# A nanobody against MacB: substitutions and interface chemistry

A phenylalanine on a loop marks this site on MacB, the bacterial macrolide export ATP-binding/permease protein. Around it lie hydrophobic side chains, two arginines and a few polar groups. The binder is a 115-residue nanobody. All structures and changes in binding described here are computed, and none is confirmed by measurement.

Target sequence: MANSRTVIQINGVSKHFGSGDNLTYALKDITLSVDRGEVLMLMGPSGSGKTTLLSIMGCILRPSSGTLAIDGIEATGLSARRLGALRLEHLGFIFQEYNLFPTLSVVDNILVALHLRGIKGAEARKRALTALESVGLEAKAESMPETMSGGQKQRLAIARALAGRPSIILADEPTAALDSANGKMIVELMTGLAHERDHCVVMVTHDPRTIGYADRMLTIEDGALAAAPTTPTDGGQ

Starting nanobody: QVQLQESGGGLVQPGGSLRLSCAASGSISDIIVEGWYRQPPGKQREWVATITVAGKPGYADSVKGRFAISRDNAKNTVYLQMNDLKPEDTAVYYCNAMTFFGSSWGQGTQVTVSS

Numbering runs sequentially along each chain, not by an antibody scheme. Each variant is compared with the parent sequence, the best design up to that point. Substitutions are always in the binder, and the residues they contact are the target's.

## Glycine in place of Asp30, isoleucine in place of Phe101

Asp30 in CDR1 forms a salt bridge with Arg87, while the binder's Phe101 in CDR3 rests against Ile60, Arg87 and Phe93. With this pair, the binder is predicted to end up binding far worse. Gly30 makes no lasting contact, and Ile101 reaches Ile60, Phe93 and Phe95. Releasing Arg87 from both positions at once may be the cost.

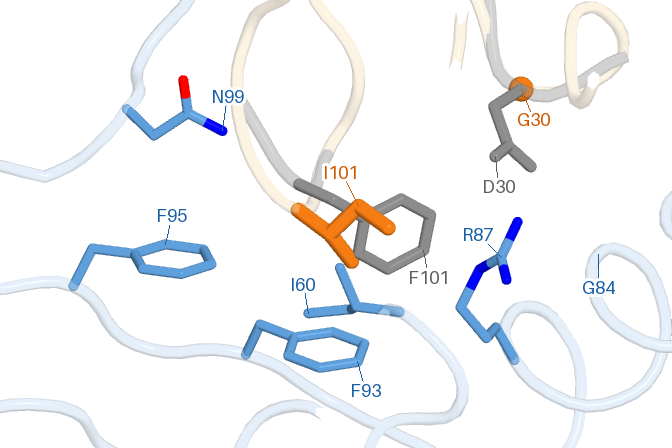
Gly30 and Ile101 near target Ile60, Arg87, Phe93 and Phe95, with old side chains gray, new ones orange and target residues blue. These views use one predicted model apiece and draw its polar contacts as dashes; the description keeps to bonds found in a majority of the models.

## Glutamine in place of Asp30 and Gly102, tyrosine in place of Met98

Asp30 pairs with Arg87. In CDR3, Met98 lies against the target's Phe101 and Pro102, and Gly102 grazes Asn99. Under these substitutions, predicted affinity moves sharply downward. The variant has no reliable binding arrangement, so contacts cannot show which change is responsible.

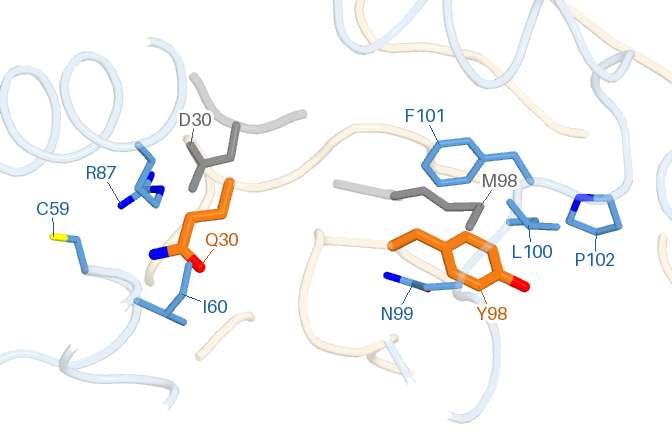
Tyr98 and Gln30 with target Arg87, Phe101 and Pro102.

## Phenylalanine in place of Ala54, asparagine in place of Thr99

Ala54 in CDR2 has no persistent contact, and Thr99 in CDR3 makes a backbone hydrogen bond to the target's Asn99. The pair improves predicted binding and becomes the parent sequence.

Phe54 covers Val112, His115 and Leu116, whereas the new asparagine only brushes the target's Phe101. The binder's Phe101 gains Phe95, and its Phe100 loses Val112. A ring burying this largely nonpolar helix face is the likely benefit, although neither substitution is tested alone.

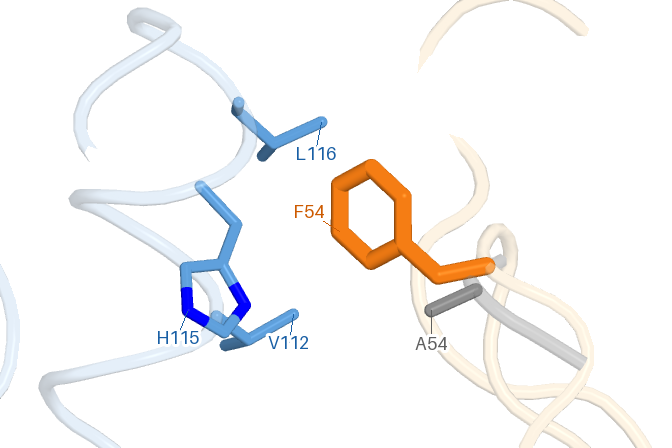
Phe54 with target Val112, His115 and Leu116.

## Asparagine in place of Gly58, glycine in place of Met98, isoleucine in place of Phe101

Gly58 in CDR2 has no regular partner, and Met98 meets the target's Phe101 and Pro102. The binder's Phe101 now contacts Ile60, Arg87, Phe93 and Phe95, with a backbone hydrogen bond to Asn99. Think of this set as a large predicted downgrade to binding. The placement of the nanobody becomes uncertain, leaving the cause open.

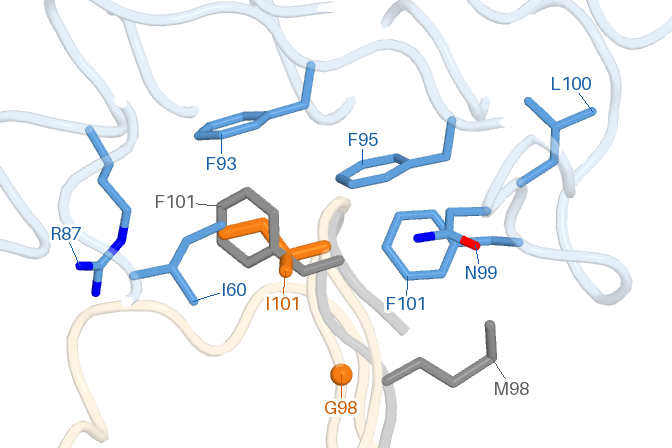
Ile101 and Gly98 with target Ile60, Phe93, Phe95 and Phe101.

## Glycine in place of Asp30, aspartate in place of Met98, isoleucine in place of Phe101

The old residues supply the Arg87 salt bridge, the contact with the target's Phe101 and Pro102, and the packing around Ile60 and Phe93. As for this combination, the modelled binder ends up binding far worse. Again no dependable complex emerges. A carboxylate beside nonpolar rings could be unfavorable, but the other two substitutions have already fared badly together.

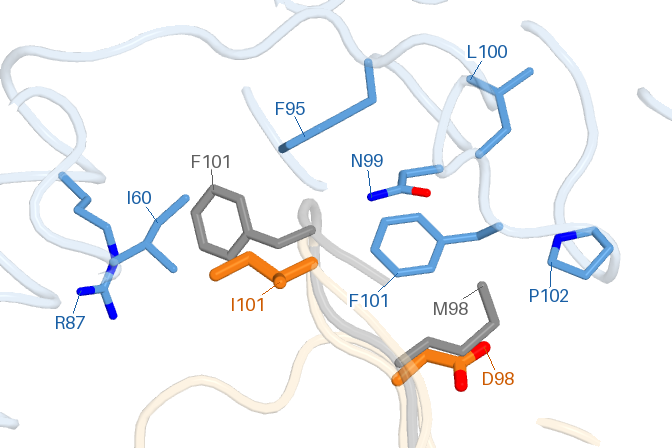
Ile101 and Asp98 with target Ile60, Arg87, Phe101 and Pro102.

## Leucine in place of Phe100, isoleucine in place of Phe101

Phe100 in CDR3 sits against the target's Phe101, Ala113, Leu116 and Arg160, and its backbone bonds to Asn99. Its neighbor occupies the patch of Ile60, Arg87, Phe93 and Phe95. Under these substitutions, computed affinity moves downward.

Leu100 loses Ala113 and Leu116, while Ile101 keeps its packing partners but drops its own backbone bond to Asn99. In this parent sequence, the smaller side chains seem to fit less completely.

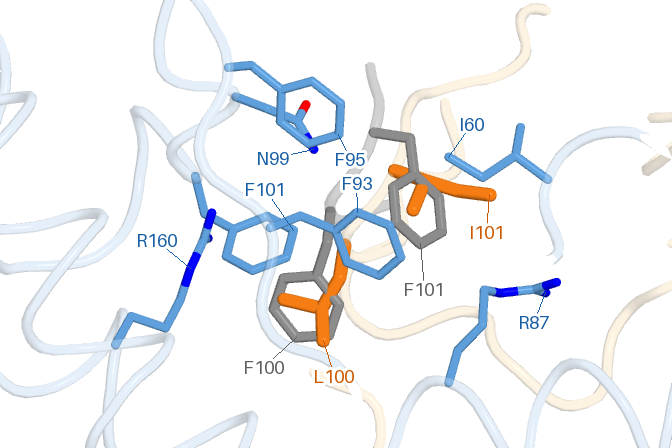
Leu100 and Ile101 with target Ile60, Phe93, Asn99, Phe101 and Arg160.

## Alanine in place of Ile32, glycine in place of Met98, threonine in place of Asn99

Ile32 in CDR1 contacts the target's Phe101, Val112 and Leu116. Met98 leans on the same phenylalanine and Pro102, and the binder's Asn99 just skims that phenylalanine. Together the substitutions improve predicted binding, and all are carried forward.

Ala32 keeps Phe101 and Val112, while Gly98 and the restored Thr99 touch Phe101 only lightly. Meanwhile, the binder's Val53 gains Val112, His115 and Leu116. Removing bulk may let CDR2 settle closer to the helix.

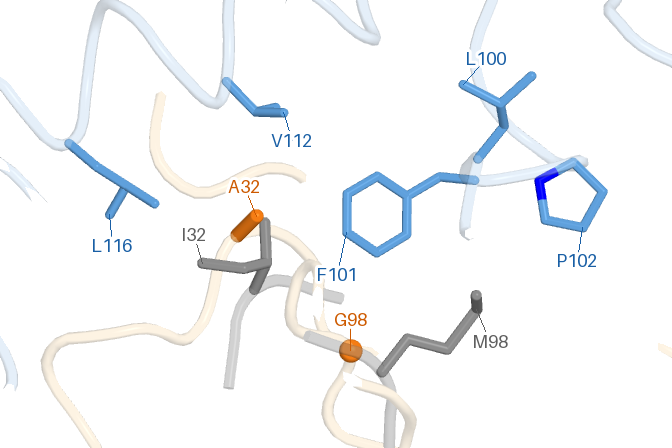
Ala32 and Gly98 with target Phe101, Pro102, Val112 and Leu116.

## Leucine in place of Phe100, isoleucine in place of Phe101, with Ala32 and Gly98

Here Phe100 contacts the target's Phe101, Val112, Ala113, Leu116 and Arg160, and its neighbor spans Ile60, Arg87, Phe93 and Phe95. Think of the pair, in this setting, as a predicted upgrade to binding. It enters the parent sequence.

Leu100 gives up only Val112, and Ile101 only Phe95. Thr99 regains its backbone bond to Asn99, though Val53 loses Leu116. The same pair was unfavorable before the changes at 32, 98 and 99, which may now let leucine seat deeply enough to hold Ala113 and Leu116.

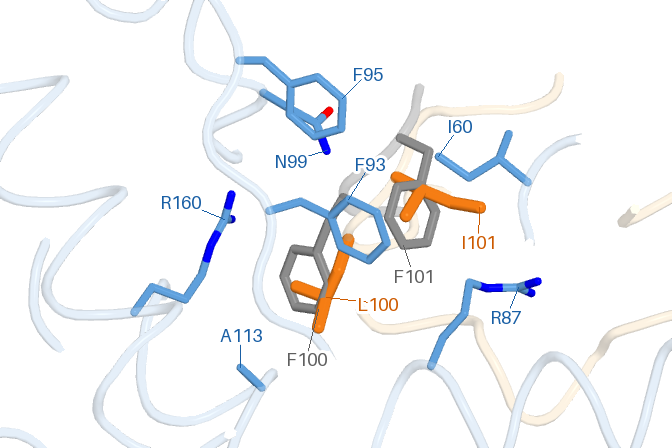
Leu100 and Ile101 with target Ile60, Arg87, Phe93, Ala113 and Arg160.

## Tryptophan in place of Asp30, serine in place of Leu100

Asp30 holds Arg87, and Leu100 nestles among the target's Phe101, Ala113, Leu116 and Arg160. With these substitutions, the binder is expected to end up binding worse.

Trp30 lies along Ala80, Arg81, Gly84 and Leu88 and hydrogen-bonds to the Gly84 backbone. Ser100 retains only the backbone bond to Asn99. The new contacts probably cannot repay an emptied hydrophobic pocket and a lost salt bridge.

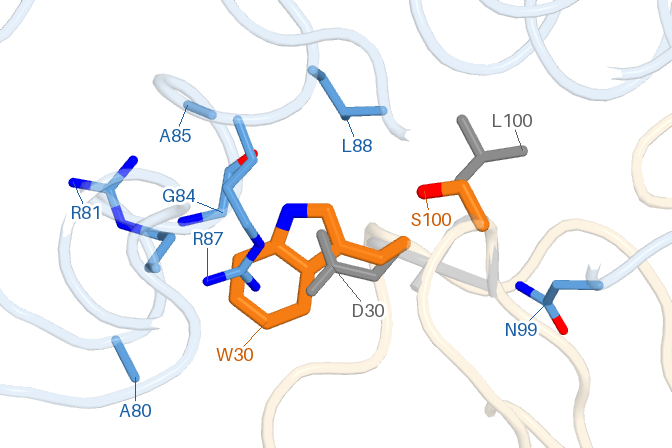
Trp30 and Ser100 with target Ala80, Gly84, Arg87, Leu88 and Asn99.

## Isoleucine in place of Ala32, valine in place of Gly98

Ala32 meets the target's Phe101 and Val112, and Gly98 makes glancing contact with that phenylalanine. Under this pair, modelled affinity moves steeply downward, and no convincing complex forms. Two β-branched side chains might crowd the ring, but earlier parent sequences tolerate Ile32 with Met98, so bulk alone is an incomplete explanation.

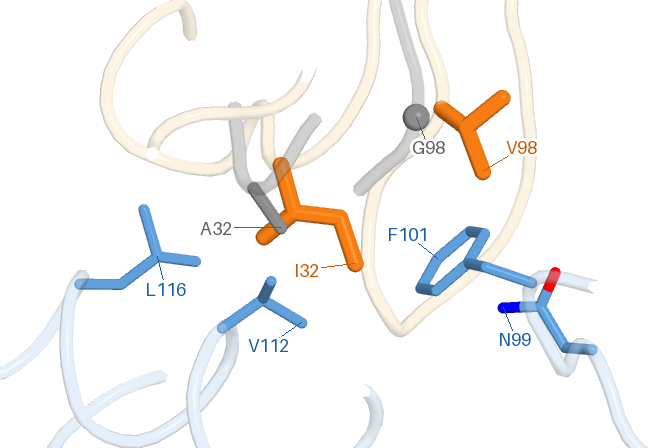
Ile32 and Val98 with target Phe101, Val112 and Leu116.

## Glycine in place of Asp30, methionine in place of Glu34

Asp30 bridges to Arg87, while Glu34 in CDR1 has no consistent contact. The pair has essentially no effect on predicted binding and is not kept. Gly30 grazes Leu116, and Met34 finds no steady partner. The salt bridge appears dispensable here, unless Met34 compensates indirectly.

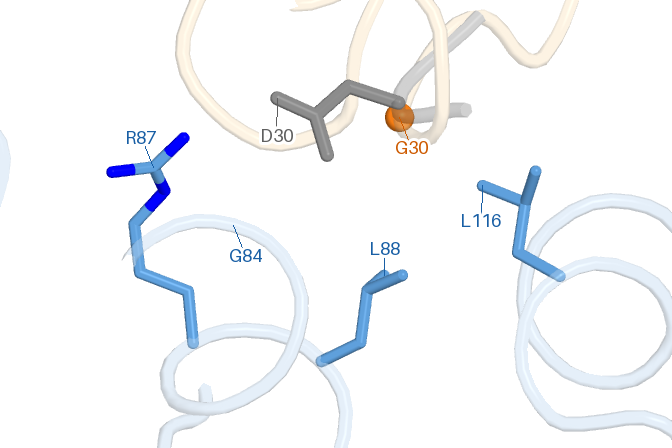
Gly30 with target Gly84, Arg87, Leu88 and Leu116.

## Isoleucine in place of Thr52 and Val53

In CDR2, Thr52 contacts Leu104 and Val112, and Val53 contacts Val112 and His115. Think of these substitutions as a computed downgrade to binding. Ile52 keeps Leu104 and Ile53 meets His115 and Leu116, but both lose Val112. The larger side chains may shift the loop along the helix.

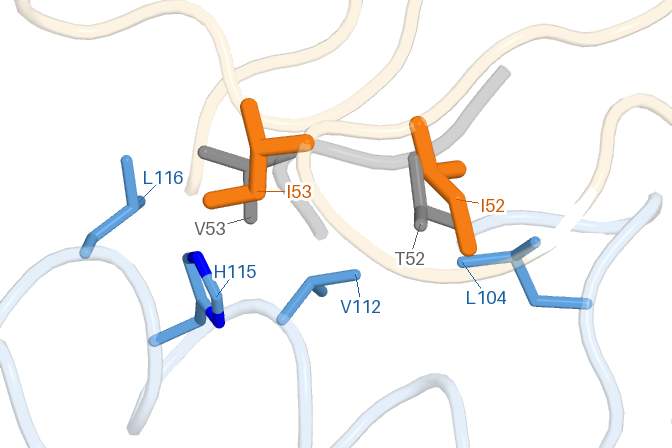
Ile52 and Ile53 with target Leu104, Val112, His115 and Leu116.

## Leucine in place of Ala32, isoleucine in place of Leu100 and Gly102

Ala32 touches the target's Phe101 and Val112, Leu100 fills the pocket beside them, and Gly102 brushes Asn99. As for this set, the binder is predicted to end up binding worse.

Leu32 extends to Ala113 and Leu116, while Ile100 packs against Arg160 alone and Ile102 has no stable contact. Thr99 also loses its backbone bond, although Ile101 gains one. Positions 32 and 100 plausibly compete for the same space.

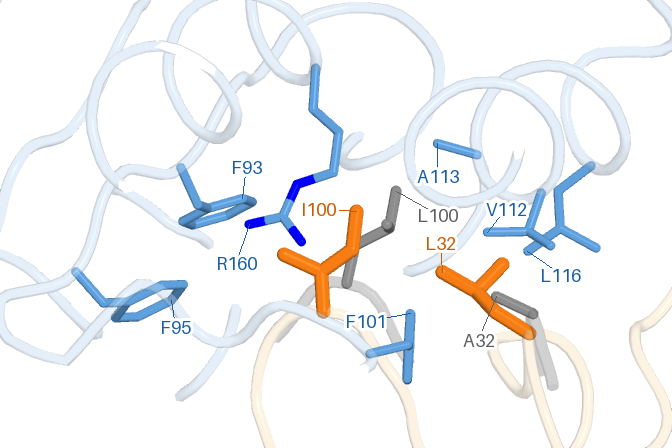
Ile100 and Leu32 with target Phe101, Ala113, Leu116 and Arg160.

## Tyrosine in place of Thr50, valine in place of Thr99, tryptophan in place of Ile101

Thr50 in CDR2 hydrogen-bonds to Thr103, Thr99 bonds through its backbone to Asn99, and Ile101 contacts Ile60, Arg87 and Phe93. Under these substitutions, predicted affinity moves downward.

Tyr50 lies against Thr103 and Leu104 without the hydrogen bond. Val99 preserves the backbone bond, and Trp101 adds Phe95. The lost polar pairing may outweigh the extra packing, though no substitution is isolated.

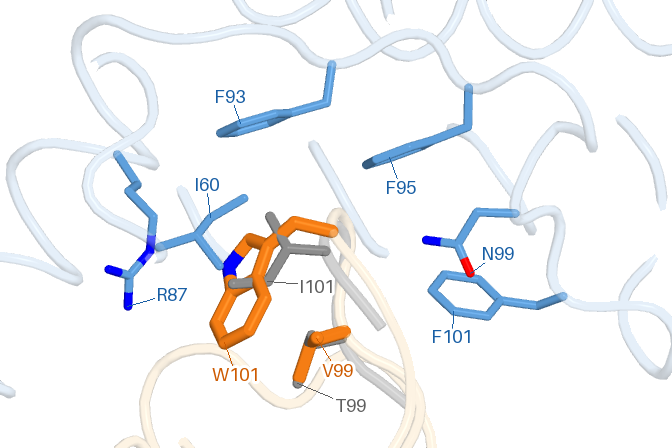
Trp101 and Val99 with target Ile60, Arg87, Phe93, Phe95 and Asn99.

## The resulting design and what the site asks for

The best design carries Ala32, Phe54, Gly98, Leu100 and Ile101. It is predicted to bind far better than the starting nanobody, with a confidently modelled interface.

Final nanobody: QVQLQESGGGLVQPGGSLRLSCAASGSISDIAVEGWYRQPPGKQREWVATITVFGKPGYADSVKGRFAISRDNAKNTVYLQMNDLKPEDTAVYYCNAGTLIGSSWGQGTQVTVSS

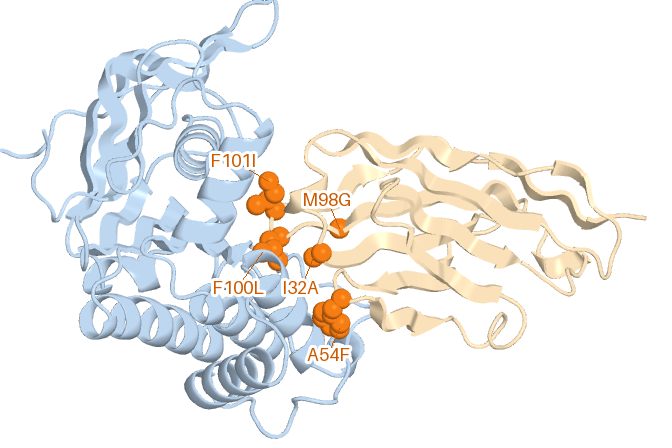
The whole final complex, with the target pale blue, the binder pale orange and side chains that differ from the start as orange spheres.

The predictions favor close hydrophobic packing around the target's Phe101 and the nearby helix. With small residues at binder positions 32 and 98, leucine at 100 suits the pocket of Phe101, Ala113, Leu116 and Arg160, and isoleucine at 101 suits Ile60, Arg87 and Phe93. These choices work as a set. In CDR2, they favor an aromatic ring at 54 over Leu111, Val112 and His115, with compact Thr52 and Val53 beside it.

Polar contacts complete the modelled interface. The backbone at binder positions 99 and 100 bonds to the target's Asn99, Thr50 bonds to Thr103 alongside framework Trp47, and Lys56 pairs with Asp108. Asp30 pairs with Arg87 but appears replaceable in this background.

On the evidence of combined substitutions, the predictions disfavor renewed bulk at 32 and 98, serine or isoleucine at 100, and larger side chains at 50, 52 and 53.